Client: A glutamine on one of the target's helices sits against much of my nanobody's CDR2. The target is a UBC core domain-containing protein from Halobacteria.

Target sequence: MDEELSKTKMQKQVGDLESSPLPNQYGWELEEDGLNLFVTLPCPKDGTAYELKVNFDNFPQQAPSYQFTEKWPNCPNINEDKGICIDGTRECYTAFNHDERREDWDPDRFNLTTTLQKIYHLMRK

Starting nanobody: EVQLQASGGGLVQAGGSLRLSCAASRSDFSMRVSGWYRQAPGKQRELVASITDDGSTKYPDSVKGRFAISRDNAENTVYLQMNSLKPEDTAVYYCNTISDDYRLFWGQGTQVTVSS

Consultant: That is the target's Gln25, numbering each chain sequentially rather than by an antibody scheme. Nearby, the binder's Val33 and Ile98 cover the target's Pro21 and Leu22. Every structure and outcome here is computed rather than measured, and may be mistaken.

Client: What is the net effect of T52D on binding?

Consultant: A predicted gain, making it the current lead. In CDR2, Thr52 rests against the target's Gln25 and Tyr26. Aspartate keeps that packing and adds a hydrogen bond to Gln25, whose amide plausibly suits a carboxylate. The binder's Ser56 gives up a bond to Gln25, but Val33 now reaches both target residues, and its Tyr102 gains a backbone hydrogen bond to the target's Gln117.

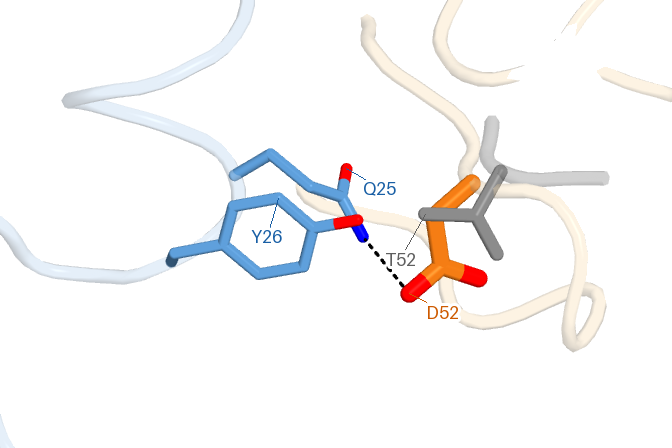
T52D beside target Gln25 and Tyr26, with the old side chain gray, the new one orange and target residues blue. Here and below, any dashes link polar atoms that lie close in one sampled model; the discussion ignores those that don't recur across predictions.

Client: Does D53L+Y102Q tighten or loosen the modelled complex?

Consultant: It loosens it. Leucine in CDR2 cannot keep Asp53's salt bridge to the target's Arg124. In CDR3, Tyr102 lies across the target's Thr114, Gln117 and Lys118; glutamine bonds to Lys118 but lets go of Gln117. Either loss could be responsible.

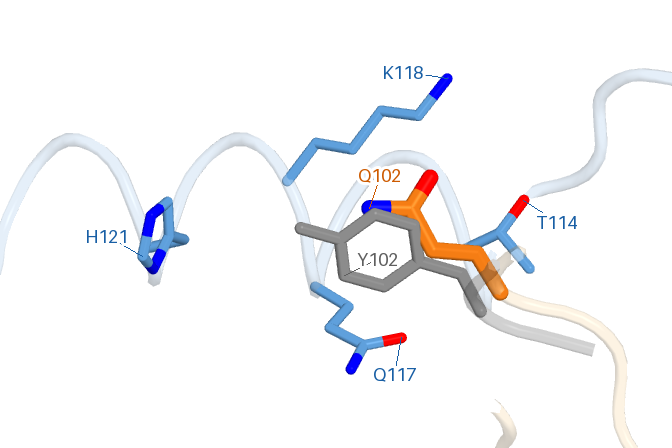
Y102Q with target Thr114, Gln117, Lys118 and His121.

Client: With D100W, would the complex be more or less stable?

Consultant: Less stable, by prediction. Neither residue at this CDR3 position holds a contact with the target. The binder's Tyr102 loses its backbone bond to target Gln117, and its Trp106 leaves target Ser19, so the cost may be indirect.

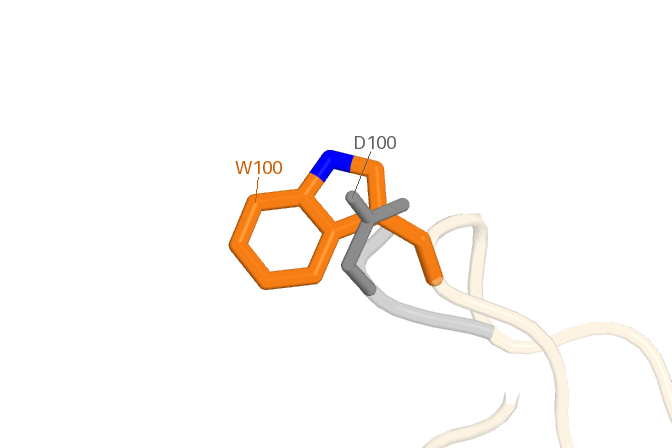
D100W, with no target residue near enough to draw.

Client: Is I51F+D54I a tighter or looser binder than the current lead?

Consultant: Far looser in the model, which finds no reliable placement. In the lead's CDR2, Ile51 makes a backbone bond to target Gln25 and Asp54 pairs with target Arg124. Isoleucine removes that charge and phenylalanine may distort the backbone, but their effects cannot be separated.

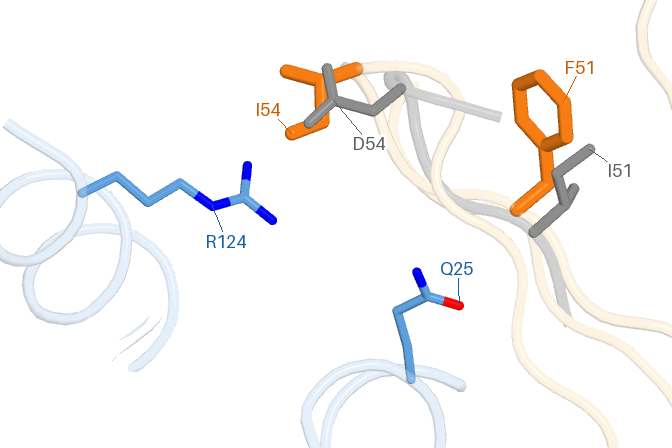
I51F+D54I with target Gln25 and Arg124.

Client: Before I order Y102E, does it hurt binding?

Consultant: Yes, predicted binding suffers badly, and the docking becomes uncertain. Glutamate might seem a match for the target's Lys118, but apparently cannot replace the ring's broad packing.

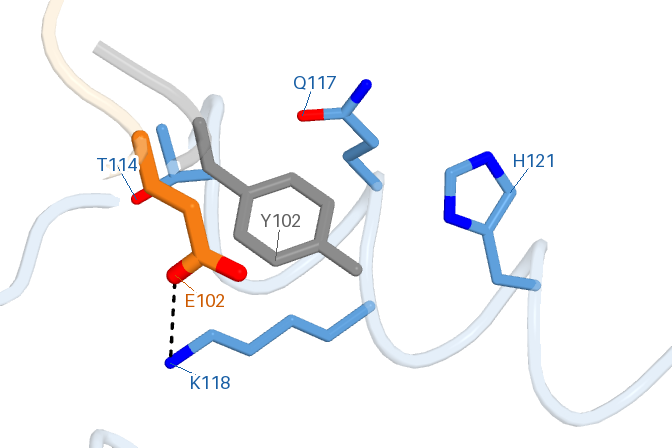
Y102E with target Thr114, Gln117, Lys118 and His121.

Client: What does L104R do to binding overall?

Consultant: A large predicted loss, with no dependable structure. Leu104 in CDR3 leans on the target's Ser20, where a long, charged arginine may fit poorly.

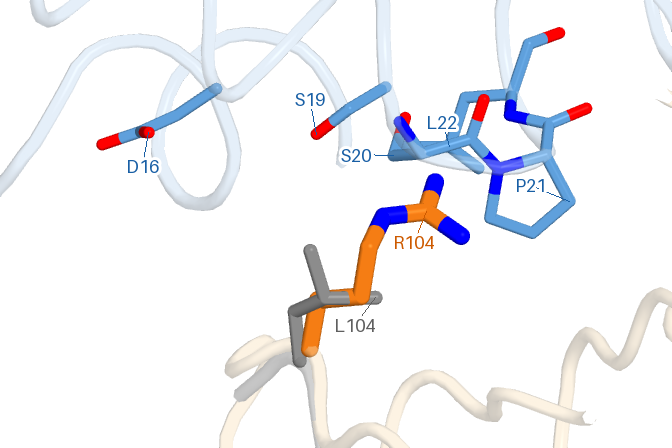
L104R laid onto the earlier pose, with target Asp16, Ser19, Ser20, Pro21 and Leu22.

Client: Does L104A tighten or loosen the complex?

Consultant: It greatly loosens the modelled complex, again leaving the placement unresolved. Since both a longer and a shorter residue lose, leucine's nonpolar bulk against target Ser20 probably matters.

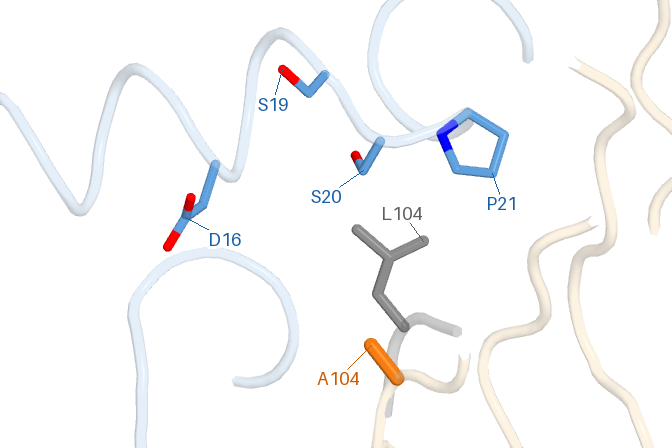
L104A with target Asp16, Ser19, Ser20 and Pro21.

Client: Would S50T+D54E make the complex more or less stable?

Consultant: More stable, as computed, so both CDR2 mutations join T52D in the current lead. Thr50 keeps serine's hydrogen bond to target Gln25 and adds packing against it and Pro21, presumably through the extra methyl. Glu54 only grazes target Arg124, where aspartate makes a salt bridge. The contacts point toward threonine, but this round does not isolate it.

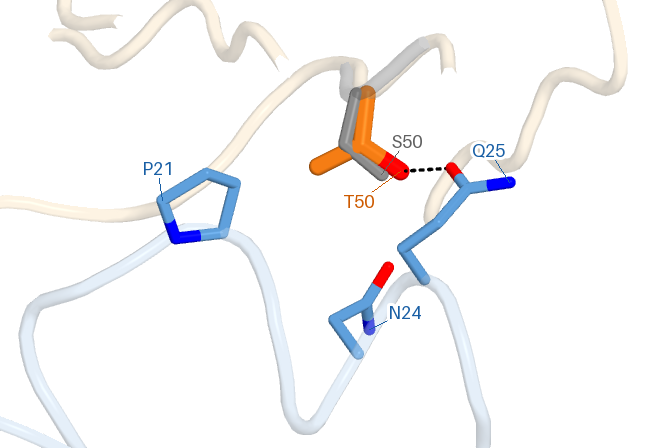
S50T with target Pro21, Asn24 and Gln25.

Client: Against that lead, is T50P tighter or looser?

Consultant: Far looser, by prediction, with no convincing complex. Proline lacks the hydroxyl that can bond to target Gln25, and may also disturb the binder's strand.

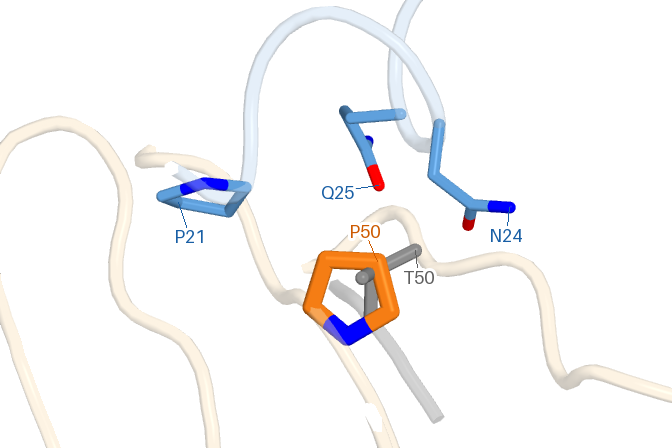
T50P with target Pro21, Asn24 and Gln25.

Client: Before R32Q+Y102A goes on the order sheet, does it hurt?

Consultant: Yes, expected binding falls sharply, and no clear pose emerges. Glutamine in CDR1 removes Arg32's positive charge from beside target Arg124, which looks helpful, while alanine strips away the ring covering target Thr114, Gln117 and Lys118. Neither can be blamed alone.

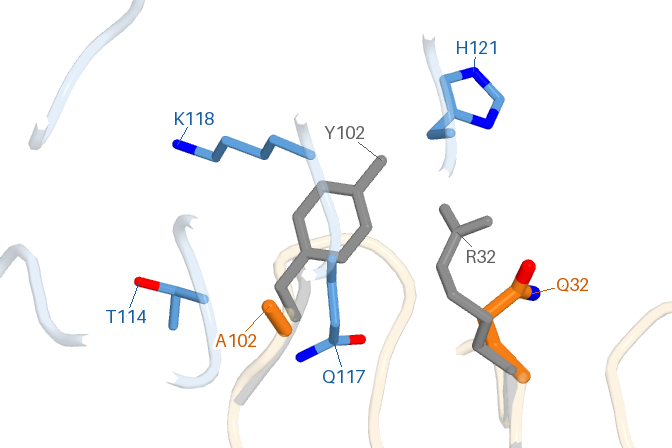
R32Q+Y102A laid onto the earlier pose, with target Thr114, Gln117, Lys118 and His121.

Client: What is the net effect of D52V+K58Y?

Consultant: A large predicted loss, without a trustworthy arrangement. In the lead's CDR2, Asp52 and Lys58 both touch target Gln25. Valine cannot make aspartate's hydrogen bond, and tyrosine may fit less easily than flexible lysine.

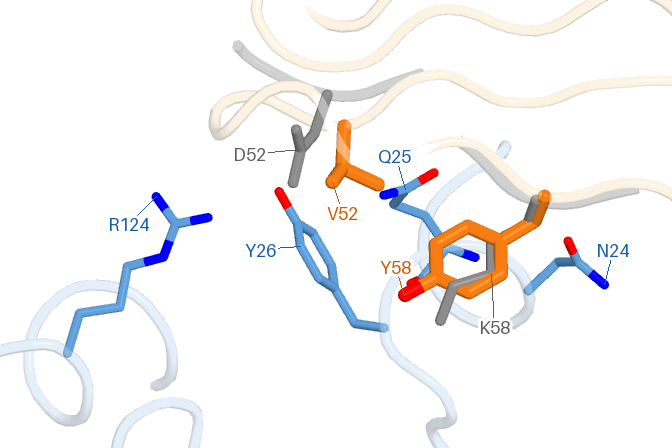
D52V+K58Y laid onto the earlier pose, with target Asn24, Gln25, Tyr26 and Arg124.

Client: In the model, does V33D+D52S tighten or loosen things?

Consultant: It loosens the complex, and the binder shifts. Asp33 in CDR1 bonds to target Tyr26 and pairs with Arg124, but abandons valine's packing on target Pro21, Leu22, Gln25 and Tyr26. Ser52 makes no lasting contact, and the binder's Thr50 loses its bond to Gln25. The new contacts apparently do not repay those losses.

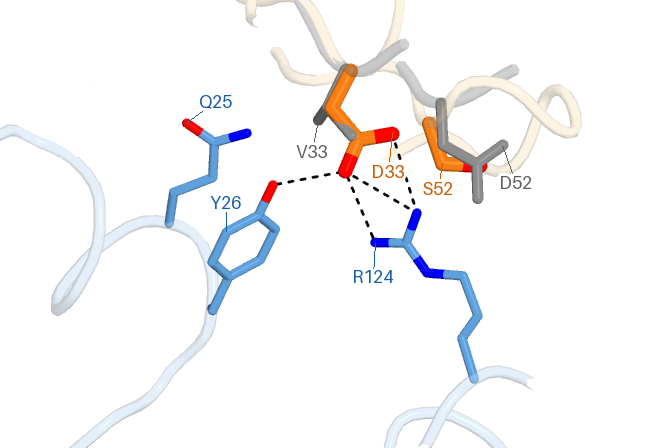
V33D+D52S with target Gln25, Tyr26 and Arg124, the old binder laid onto the new pose.

Client: Would R32K+V33P leave the complex more or less stable?

Consultant: Much less stable in the prediction, which cannot settle on a pose. Lysine keeps the positive charge near target Arg124, while proline may bend CDR1 where valine covers target Pro21 and Leu22.

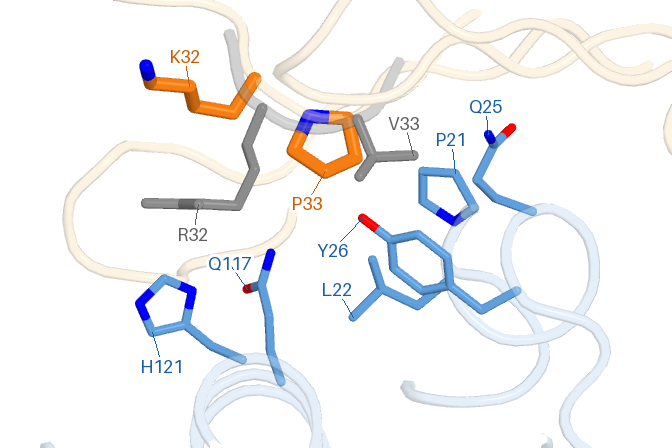
R32K+V33P with target Pro21, Leu22, Gln25, Tyr26, Gln117 and His121.

Client: Is T50K+Y102F tighter or looser than the current lead?

Consultant: Far looser, as modelled, with no credible docking. Phenylalanine keeps the ring but drops its hydroxyl; lysine puts a long, charged chain where threonine fits against target Pro21 and Gln25. Lysine looks more disruptive, though that is an inference.

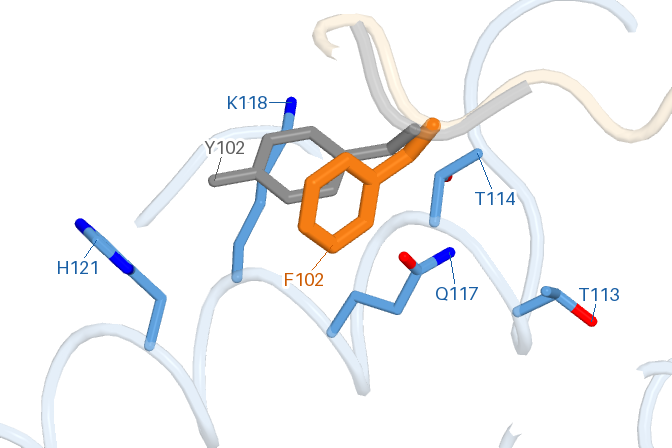
Y102F laid onto the earlier pose, with target Thr113, Thr114, Gln117, Lys118 and His121.

Client: If I order G35A+Y102I, does binding suffer?

Consultant: Yes, severely by prediction, and the binder's position is uncertain. Gly35 in CDR1 just brushes target Pro21 and may have no room for a methyl. Branched isoleucine may also be a poor substitute for the flat ring against target Gln117.

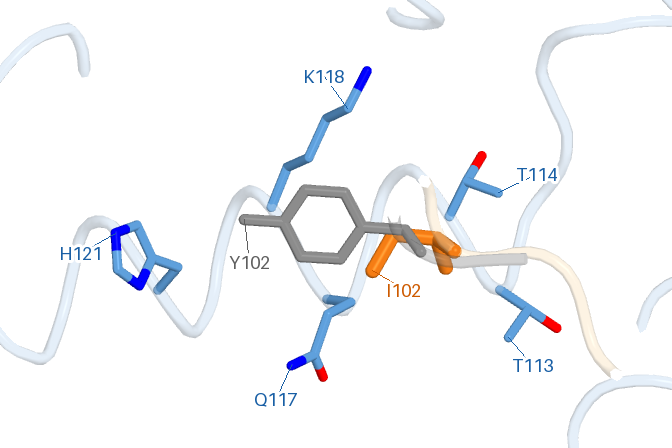
Y102I with target Thr113, Thr114, Gln117, Lys118 and His121.

Client: What is the net effect of D100W+Y102A?

Consultant: A large predicted gain, and it becomes the current lead. Where Asp100 has no steady partner, Trp100 lies against target Gln117 and His121, with a backbone bond to Gln117. Ala102 gives up tyrosine's contacts and touches target Thr113. The binder's Arg32 now bonds to target Tyr26 and Gln117, although its Tyr37 and Asp52 lose bonds to target Ser19 and Gln25, respectively.

D100W loses alone on an earlier lead, and Y102A loses alongside R32Q. Plausibly they cooperate here: removing tyrosine makes room, and tryptophan supplies a replacement aromatic surface.

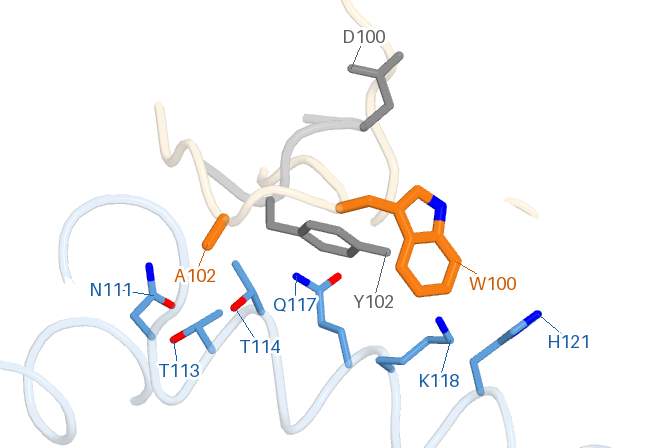
D100W+Y102A with target Asn111, Thr113, Thr114, Gln117, Lys118 and His121, the old binder laid onto the new pose.

Client: Does R32I+I98F tighten or loosen that complex?

Consultant: It loosens the modelled complex greatly. Ile32 still touches target Gln117 but cannot make arginine's hydrogen bonds to it or Tyr26. In CDR3, Phe98 keeps target Leu22 and reaches Thr113 and Gln117, but leaves Pro21. The binder's Asp52 also loses target Tyr26, and new polar contacts from CDR2 seem not to compensate.

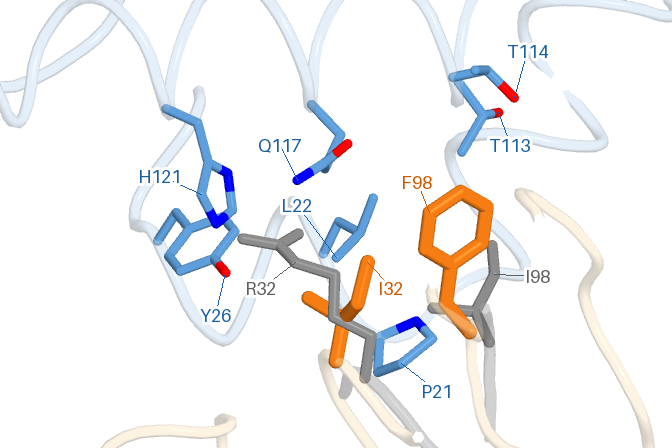
R32I+I98F with target Pro21, Leu22, Tyr26, Thr113, Thr114, Gln117 and His121.

Client: Would V33L+S34T make it more or less stable?

Consultant: Much less stable, by prediction. In CDR1, Leu33 keeps valine's contacts except target Tyr26, while position 34 only skims target Pro21 either way. The binder's Arg32 loses packing on Tyr26, and its Thr50 and Ile51 lose contacts with target Gln25. Added bulk may be nudging these neighbors out of place.

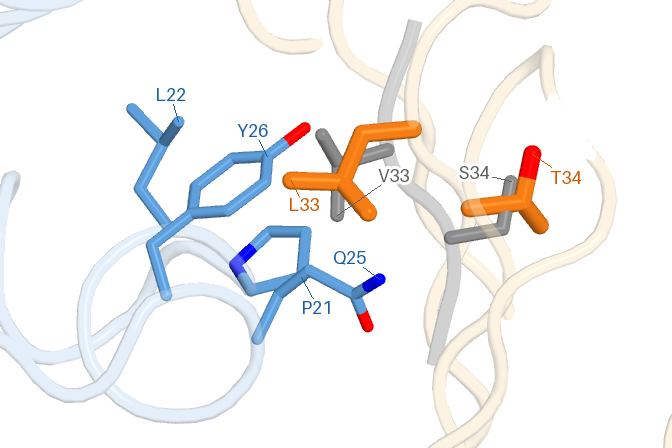
V33L+S34T with target Pro21, Leu22, Gln25 and Tyr26.

Client: Which design comes out best?

Consultant: T52D+S50T+D54E+D100W+Y102A, predicted to bind far better than the start.

Its sequence: EVQLQASGGGLVQAGGSLRLSCAASRSDFSMRVSGWYRQAPGKQRELVATIDDEGSTKYPDSVKGRFAISRDNAENTVYLQMNSLKPEDTAVYYCNTISWDARLFWGQGTQVTVSS

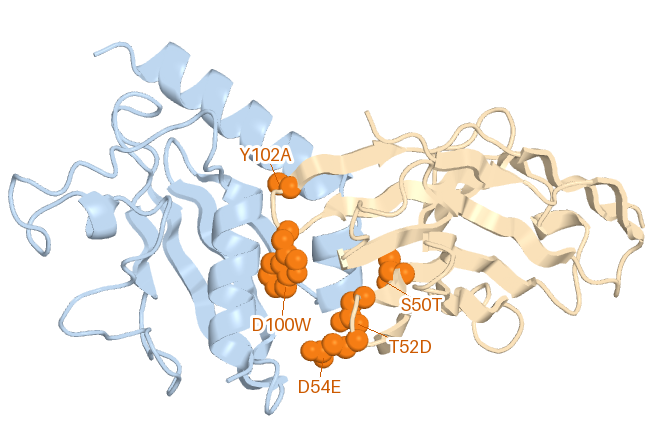
The whole final complex, target pale blue and binder pale orange, with side chains that differ from the start as orange spheres.

Client: So what does this target want from a binder?

Consultant: The predictions favor closely fitted nonpolar side chains over the target's Ser19 to Leu22 stretch: the binder's Val33, Ile98 and Leu104. Around target Gln25 and Tyr26, they favor the binder's small, polar Thr50 and Asp52, supported by CDR2 backbone bonds. Target Arg124 takes acidic partners, Asp52 and Glu54 in the final binder.

Target Gln117 appears to want an aromatic neighbor, best supplied by the binder's Trp100 paired with a small Ala102, with Arg32 adding hydrogen bonds. The predictions argue against proline at binder position 50, arginine or alanine at 104, and removing the ring at 102 without supplying another. Less certainly, because those mutations come in pairs, they disfavor losing CDR2's acids or adding charge or bulk at binder position 33.